# Substitutions in an antibody Fv against a glutaredoxin-like domain

The binder covers a surface of strands, adjoining helices and loops on a glutaredoxin-like domain from Thermoleophilaceae. Valines and leucines form a hydrophobic patch there, bordered by charged side chains. The binder is an antibody Fv made of heavy and light variable domains.

Target sequence: MTGEELVFVGKAGCHLCLERAEWVRAAARSRGLRLVELDASLDPALERLYGRRVPVLLHRERVLAELDFGPDELASALDRLIA

Starting design: VH: QVQLPESGPRLVKPSETLSLTCSVSGERINSILSLWTWIRQHPGKGLEWIGNIFFEGYTDYSPSLKTRLTISIDTSKNQFYLRLNSATAADTAVYYCARLDYKSFPRLANIIKISVWGQGTTVTVSS VL: DIVMTQSPLSLPVTPGEPASISCRSSQSLLRSNGYNSLDWYLQKPGQSPQLLIYLASYRDSGVPDRFSGSGSGTYFTLKISRVEAEDVGVYYCMQNFRSPYTFGQGTKVEIK

Structure prediction before any mutation:
């Protein structure tokens, strides 16, 4: 299933990230999608690209949701991905 | 199945540019989870990391090669490239392209490991 | 640069017996999250390297359980509980704690 993983990028000390990470974990699990969680502060490439955009949810190169997205927005994005 | 065949001239004259292509098949090169990597192995010696490129274009180069080195990527062709200027006999080696993976692990670790290697191509720098 | 030093550099073995390879780093490879950024690779004769162990102690998919990794900080060990003929080749440790990523010199394992 290479290339089927969702990628959630967060950052230590990011208030928006904690709750949204929980939402993303639940939404991915209920849809049978694998999830990889990364910390932008641990990698210069990720920090450069996403450090000011966290939290961000991606599939491959496509941003599915970022920043202060809500649960309905997340559900719609994931349903569209798997349709 | 992911494959990373290397291609390019196998003989390079001193002072010229060593140029290699890695053609990625079996997956898209534009993954946030992967660093596309060049590694070389000198005759009778060990492995040397050359550098990485992230699909967006961010590069990280070995300091010993940095002044002569360019790694680039073309996501539309699903390829990434190595250019090493001013070649010398010390650049004679087997060159591998490889995929360095990010993995998520307990406690949110950005784990890096080399999970896929190309078959390697020998480049000789000689008159 | 983090220097990786392997010992021994040559390891003749008898099939069925255990083998052990050590790897020492010039700086700690232990991250704040409790994991060590240390991998082990095997290059069999005529082949590309292949990953055996990552994070010092985790076997990659398909790697036999006779291979085990241990250690933390600056000293790491790869053990083969019972060497088989197919285990011959050159073993490398590698750190990916900090760029530039560096390999040990390699340990050549061969049948006596």
């Amino acid at each position: 299933m290479t290339g089927e993983e969702l990628v959630f990028v967060g950052k230590a000390g990011c208030h928006l990230c904690l709750e949204r990470a929980e939402w993303v974990r639940a939404a991915a699990r209920s849809r049978g999608l694998r999830l990889v969680e990364l910390d932008a502060s641990l990698d210069p490439a990720l920090e450069r690209l996403y450090g000011r955009r966290v939290p961000v949810l991606l599939h491959r190169e496509r941003v599915l949701a970022e920043l202060d997205f809500g649960p309905d927005e997340l559900a719609s994005a994931l349903d569209r991905l798997i349709a | 199945q992911v494959q990373l065949p290397e291609s390019g001239p196998r003989l390079v004259k001193p002072s010229e540019t060593l140029s290699l292509t890695c053609s990625v098949s079996g997956e898209r090169i534009n993954s946030i989870l992967s660093l596309w990597t060049w590694i070389r192995q000198h005759p009778g010696k060990g492995l040397e990391w050359i550098g990485n490129i992230f699909f967006e274009g961010y590069t990280d180069y070995s300091p010993s090669l940095k002044t002569r080195l360019t790694i680039s990527i073309d996501t539309s062709k699903n390829q990434f490239y190595l250019r090493l200027n001013s070649a010398t006999a010390a650049d004679t080696a087997v060159y591998y392209c490889a995929r360095l993976d990010y993995k998520s692990f307990p406690r949110l670790a950005n784990i890096i490991k080399i999970s896929v290697w190309g078959q390697g191509t020998t480049v000789t720098v000689s008159s | 640069d983090i220097v990786m030093t392997q010992s021994p550099l040559s390891l003749p073995v008898t099939p069925g017996e255990p083998a052990s390879i050590s790897c020492r780093s010039s700086q700690s490879l232990l991250r704040s999250n409790g994991y060590n950024s240390l991998d082990w690779y095997l290059q069999k004769p005529g082949q590309s390297p292949q990953l055996l162990i990552y994070l010092a102690s985790y076997r990659d998919s398909g790697v036999p359980d006779r291979f085990s990794g241990s250690g933390s900080g600056t000293y790491f060990t790869l053990k083969i509980s019972r060497v088989e003929a197919e285990d011959v080749g050159v073993y490398y440790c590698m750190q990916n704690f900090r760029s530039p990523y560096t390999f040990g010199q390699g340990t050549k394992v061969e049948i006596k």

All structures and outcomes described here are computed, and none rests on a binding measurement. Numbering runs sequentially along each chain rather than following an antibody scheme, and binder residues are marked heavy or light.

At the start, heavy CDR-H1 lies against target V7, V36 and E61, CDR-H2 against the helix spanning target P44 to L49, and CDR-H3 along target V36 to D43. Each mutant is built from and compared with the working design, meaning the best design so far.

## 1. Heavy N30->Y/E56->F

Heavy N30 in CDR-H1 hydrogen-bonds to target E61, and heavy E56 in CDR-H2 rests against target L49. With both made aromatic, the mutant is less likely to bind, by the model, and is dropped. It cannot be placed reliably. A lost hydrogen bond or added bulk could be responsible, but the substitutions are not separated.

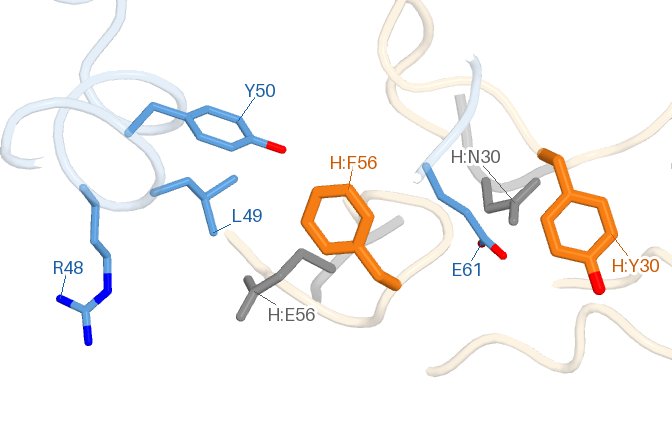
Heavy N30->Y/E56->F is shown with old side chains in gray, new ones in orange, and target R48, L49, Y50 and E61 in blue. Throughout, dashed lines are the polar contacts of just the one model drawn; the discussion ignores those that don't recur across predictions.

## 2. Heavy N110->F

In CDR-H3, heavy N110 touches target L38 and L42 and hydrogen-bonds to the backbone of target D39. Phenylalanine decreases predicted affinity, so asparagine stays. The new contacts are uncertain, but a phenyl ring cannot supply that hydrogen bond.

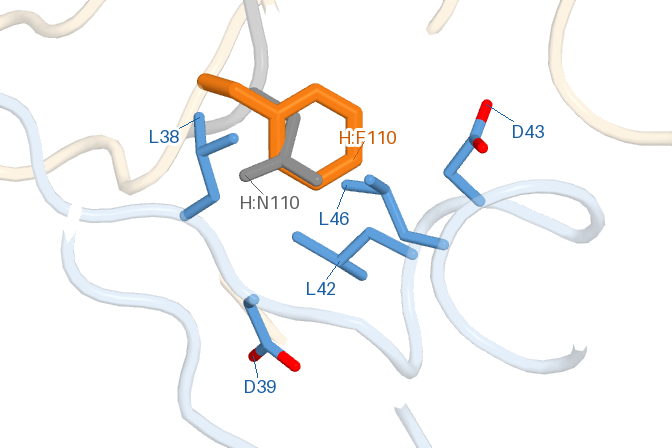
Heavy N110->F is shown with target L38, D39 and L42.

## 3. Heavy S104->R

Heavy S104 in CDR-H3 meets target V36 and hydrogen-bonds to the backbone of target E37. The model rates the arginine mutant less likely to bind, and serine is retained. No dependable binding geometry emerges; a long side chain probably fits poorly so near the strand.

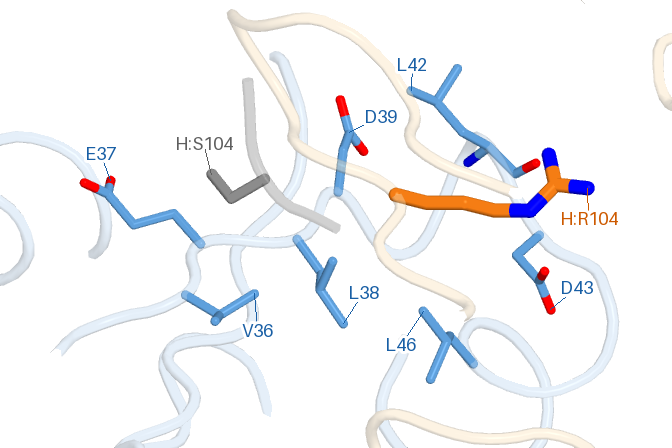
Heavy S104->R is overlaid on the earlier pose beside target V36, E37 and L38.

## 4. Heavy Y58->R

The ring of heavy Y58 in CDR-H2 lies on target P44, A45 and R48. Predicted affinity decreases with arginine, which is not kept. The complex is unresolved, but trading ring packing for a positive charge near target R48 is plausibly unfavorable.

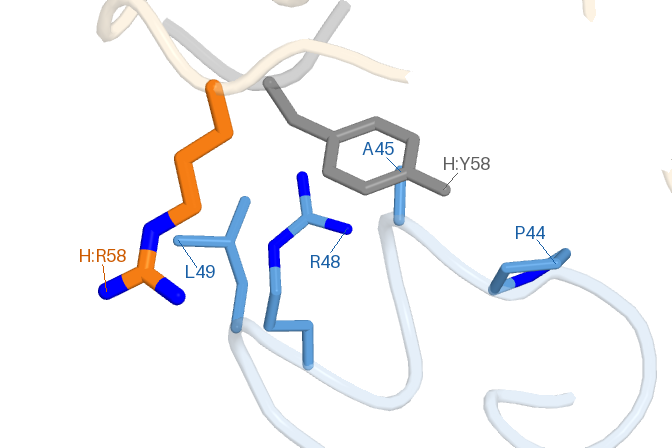
Heavy Y58->R appears beside target P44, A45 and R48.

## 5. Heavy N30->T/L100->F

Heavy N30 touches and hydrogen-bonds to target E61, while heavy L100 in CDR-H3 has no persistent target contact. Predicted affinity is essentially unchanged, and the working design stands. Threonine preserves the hydrogen bond and phenylalanine gains no steady partner, which may explain the tolerance.

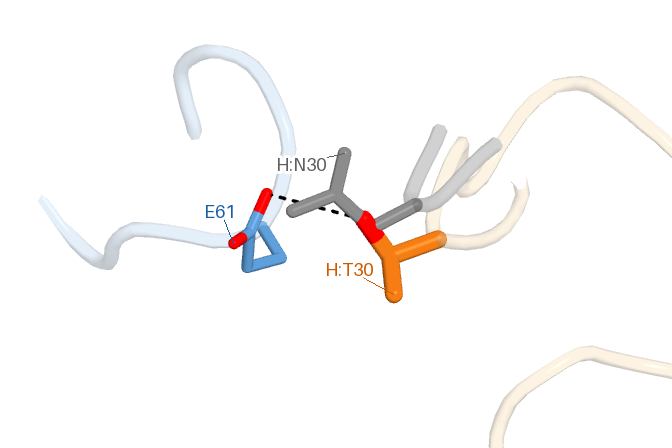
Heavy N30->T is shown with target E61.

## 6. Heavy D101->R

Heavy D101 in CDR-H3 makes no lasting contact with the target. Reversing its charge increases predicted affinity, and this mutant becomes the working design. Heavy R101 forms a salt bridge with target E5, the likely source of the gain. Elsewhere, heavy N110 adds packing against target D39, and heavy Y58 loses target P44.

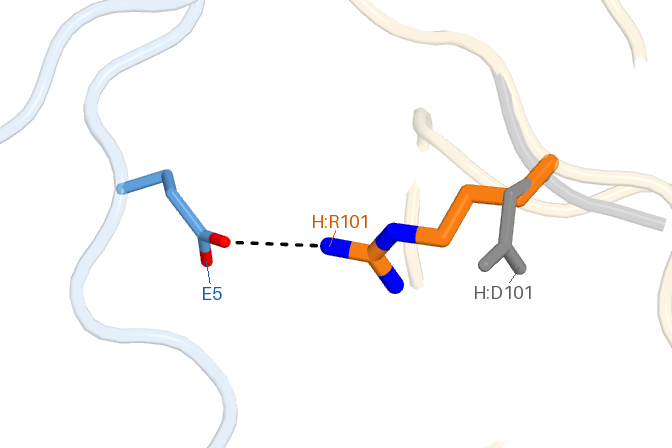
Heavy D101->R appears with target E5.

## 7. Heavy Y58->W/A109->Y/N110->Y

Heavy Y58 contacts target A45 and R48, heavy A109 grazes target L42, and heavy N110 engages target L38, D39 and L42. With larger aromatics at these positions, the mutant is much less likely to bind, by the model, and is discarded. Its placement is uncertain. Crowding is plausible, though no single substitution can be blamed.

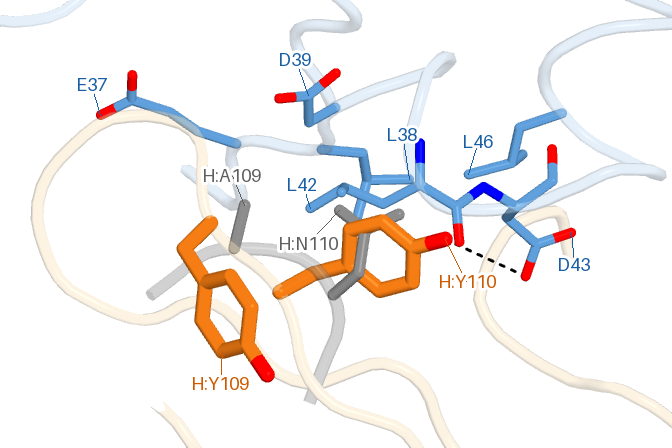
Heavy A109->Y/N110->Y is shown near target L38, D39 and L42.

## 8. Heavy F54->Y/heavy L108->F/light S37->F

Heavy F54 in CDR-H2 touches target L49; heavy L108 in CDR-H3 and light S37 in CDR-L1 have no steady target partners. Predicted affinity increases greatly, and all three substitutions are carried forward.

Heavy F108 nestles against target F8, A21, E37, L38 and D39, and its backbone hydrogen-bonds to that of target E37. Heavy Y54 contacts target A45, L46 and L49, while light F37 makes no lasting contact. The new ring at heavy 108 looks the likeliest contributor, although this mutant does not isolate it.

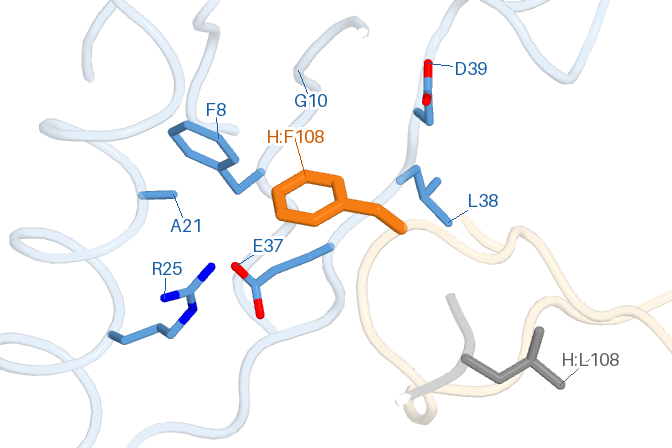
Heavy L108->F is shown with target F8, A21 and E37 to D39, with the old binder overlaid on the new pose.

## 9. Heavy L33->N/R101->I

Heavy L33 in CDR-H1 covers target E5, V7 and V36, and heavy R101 pairs with target E5. Binding becomes far less likely, by the model, so neither substitution is kept. No reliable complex is predicted. Hydrophobic packing and the salt bridge are presumably given up together.

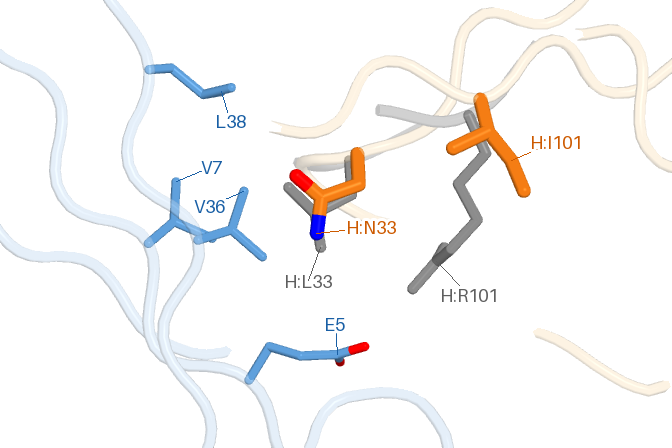
Heavy L33->N/R101->I is overlaid on the earlier pose near target E5, V7 and V36.

## 10. Heavy I32->T

Heavy I32 in CDR-H1 sits against target V7 and E61. Threonine sharply decreases predicted affinity and is rejected. It keeps only the contact with target E61, and the backbone hydrogen bond of heavy F108 also disappears. A hydroxyl group probably suits this largely hydrophobic site poorly.

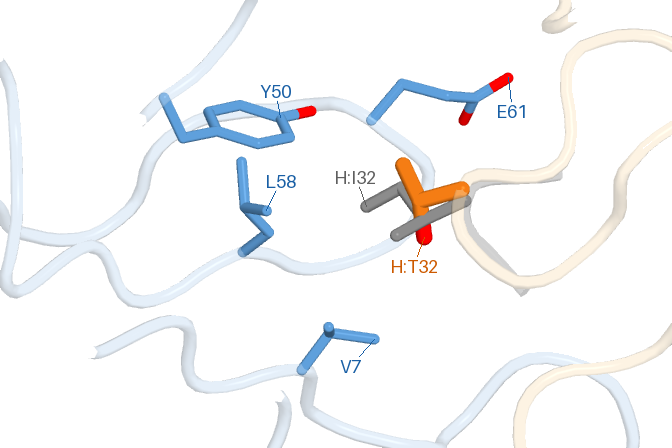
Heavy I32->T appears with target V7, Y50, L58 and E61.

## 11. Heavy L33->Y/Y58->N

Heavy L33 contacts target E5, V7 and V36, while heavy Y58 lies on target A45 and R48. The model finds this mutant much less likely to bind, leaving the working design unchanged. Its contacts cannot be assigned. Extra bulk over the strands, loss of the ring on the helix, or both may account for the result.

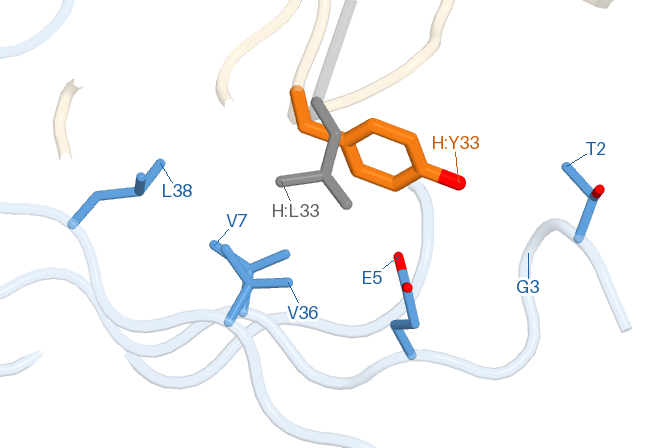
Heavy L33->Y is shown beside target E5, V7 and V36.

## 12. Heavy I32->P/N110->V

Heavy I32 touches target V7 and E61; heavy N110 meets target L38, D39 and L42. Predicted affinity decreases, and the pair is set aside. Proline contacts target V7 and R60. Valine keeps the asparagine's packing but loses its hydrogen bond to the target D39 backbone. That loss may matter, as may proline's constraint on CDR-H1.

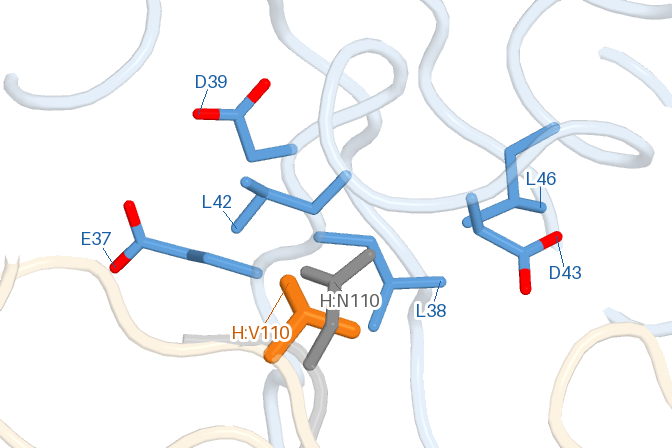
Heavy N110->V appears with target L38, D39 and L42.

## 13. Heavy R28->D/N110->D

Heavy R28 in CDR-H1 forms a salt bridge with target E61 while lying near the like-charged target R60, and heavy N110 hydrogen-bonds to the target D39 backbone. A large decrease in predicted affinity follows, and neither aspartate is retained. The binding geometry is uncertain, but repulsion from target E61, D39 or D43 is a reasonable inference.

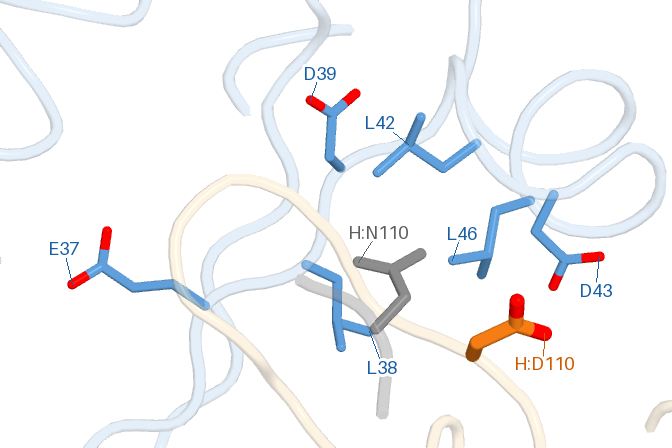
Heavy N110->D is shown near target D39, L42 and D43.

## 14. Heavy F108->G

Heavy F108 contacts target F8, A21 and E37 to D39, with a backbone hydrogen bond to target E37. Removing the side chain decreases predicted affinity, so phenylalanine remains. Glycine only brushes target E37 and D39, and the hydrogen bond is gone. The ring apparently both buries surface and steadies the loop against the strand.

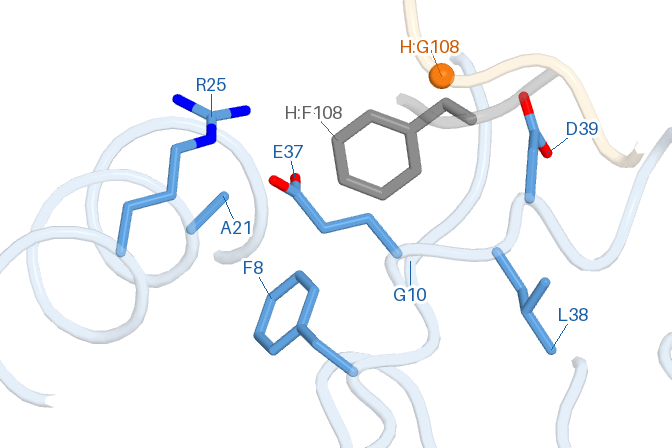
Heavy F108->G appears with target F8, A21, E37 and D39.

## 15. Heavy Y54->F/K113->H

Heavy Y54 rests on target A45, L46 and L49, whereas heavy K113 in CDR-H3 has no persistent target contact. Predicted affinity increases, and both substitutions enter the working design. The restored heavy F54 touches target A45 and L49, and heavy H113 has no steady partner. Target D43 gains packing from heavy Y102 and a hydrogen bond from heavy N110. CDR-H3 may be better seated, though neither substitution can be credited alone.

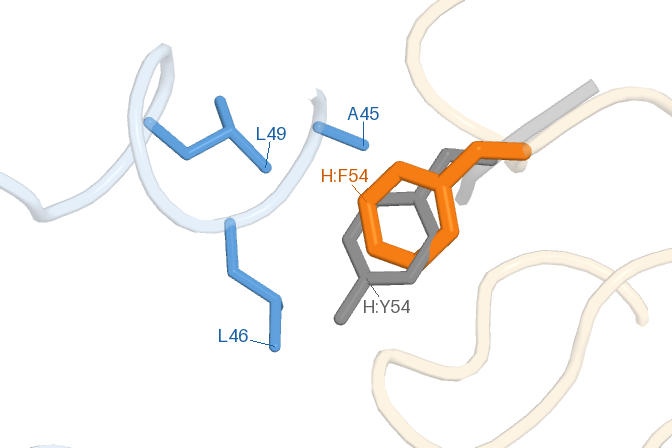
Heavy Y54->F is shown against target A45, L46 and L49.

## 16. Heavy N110->R

Heavy N110 now hydrogen-bonds to target D43 and the target D39 backbone, while touching target L38 and L42. With arginine, predicted affinity decreases steeply, and the mutant is dropped. Heavy R110 makes only a hydrogen bond to the target L42 backbone, and heavy F108 loses its bond to target E37. Arginine seems too long to reproduce the compact amide's fit.

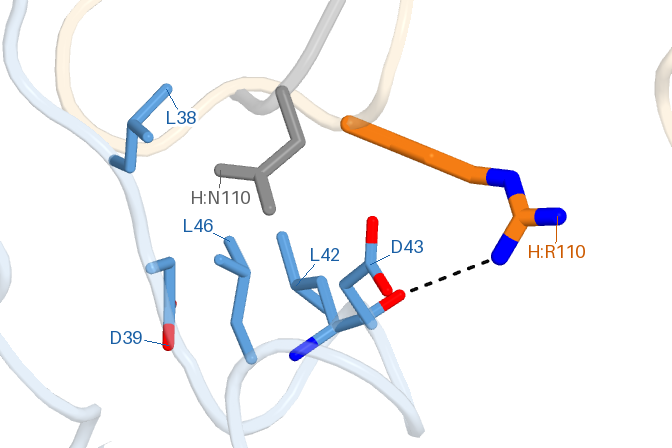
Heavy N110->R appears beside target D39, L42 and D43.

## 17. Heavy Y102->L

Heavy Y102 in CDR-H3 lies against target L38 and D43 and hydrogen-bonds to the latter. Leucine greatly decreases predicted affinity and is not adopted. It only skims target L38, D43 and L46, and heavy R107 and F108 lose contacts with target E37. Tyrosine's reach and hydroxyl probably help position the whole loop.

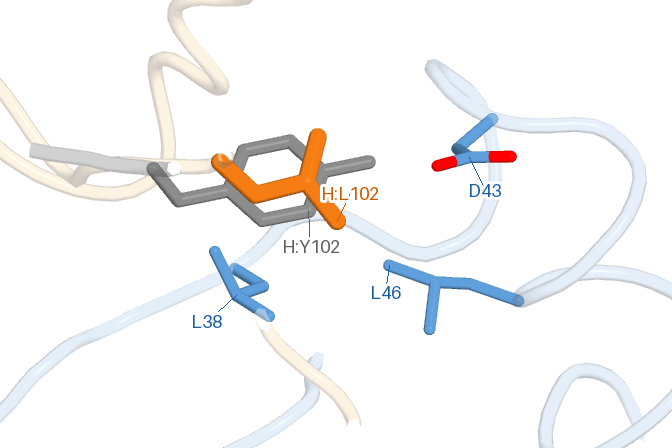
Heavy Y102->L is shown with target L38, D43 and L46.

## 18. Heavy I32->V/I111->Y

Heavy I32 now contacts target V7, L46, Y50 and E61, and its backbone hydrogen-bonds to target E61. Heavy I111 in CDR-H3 has no lasting target contact. Together the substitutions increase predicted affinity and are kept.

Heavy V32 touches only target Y50, and heavy Y111 gains no steady partner. Hydrogen bonds appear from heavy N30 to target E61 and from heavy S31 to target E4, although heavy E27 approaches the like-charged target E4. CDR-H1 may have shifted favorably, but the contacts do not clearly explain the gain.

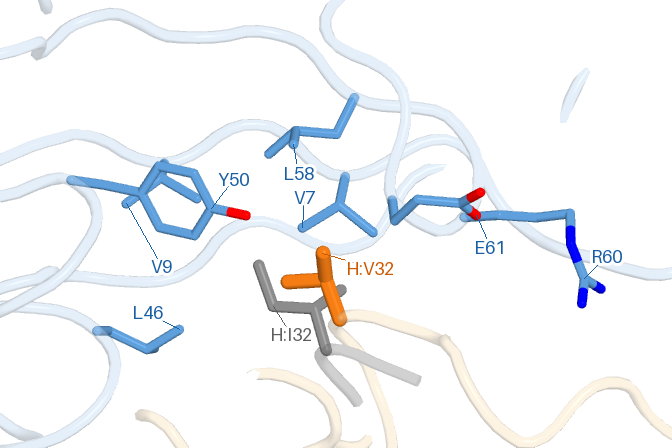
Heavy I32->V appears with target V7, L46, Y50 and E61.

## The final design and what the target favors

Mutant 18 is the best of the series, with much higher predicted affinity than the start. It carries heavy I32->V/D101->R/L108->F/I111->Y/K113->H and light S37->F, and its interface is modelled with confidence.

Final design: VH: QVQLPESGPRLVKPSETLSLTCSVSGERINSVLSLWTWIRQHPGKGLEWIGNIFFEGYTDYSPSLKTRLTISIDTSKNQFYLRLNSATAADTAVYYCARLRYKSFPRFANYIHISVWGQGTTVTVSS VL: DIVMTQSPLSLPVTPGEPASISCRSSQSLLRSNGYNFLDWYLQKPGQSPQLLIYLASYRDSGVPDRFSGSGSGTYFTLKISRVEAEDVGVYYCMQNFRSPYTFGQGTKVEIK

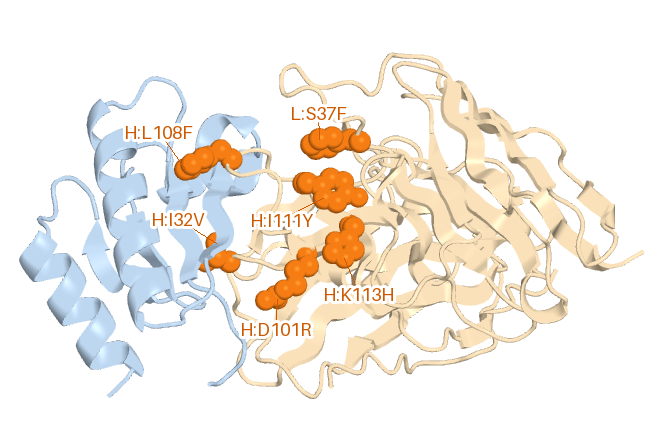
The final complex shows the target in pale blue, the binder in pale orange, and side chains that differ from the start as orange spheres.

The predictions favor an interface carried by the heavy chain, with CDR-H3 fitted closely along target V36 to D43. Single substitutions support a positive charge at heavy 101, which faces target E4 and E5, and tyrosine at heavy 102 to reach target L38 and D43. They also support small serine at heavy 104, an aromatic ring at heavy 108 against target F8 and A21, and asparagine at heavy 110 to bond with the target D39 backbone.

In the other heavy loops, the predictions favor a branched nonpolar residue at heavy 32 and tyrosine at heavy 58 on the target helix. Evidence for leucine at heavy 33, phenylalanine at heavy 54 and a small hydrogen-bonding residue at heavy 30 comes only from contacts and combined substitutions. The separate value of heavy Y111, heavy H113 and light F37 is unknown.

The model disfavors a polar side chain at heavy 32, arginine at heavy 58 or 104, loss of the rings at heavy 102 and 108, and bulky or charged replacements for heavy N110.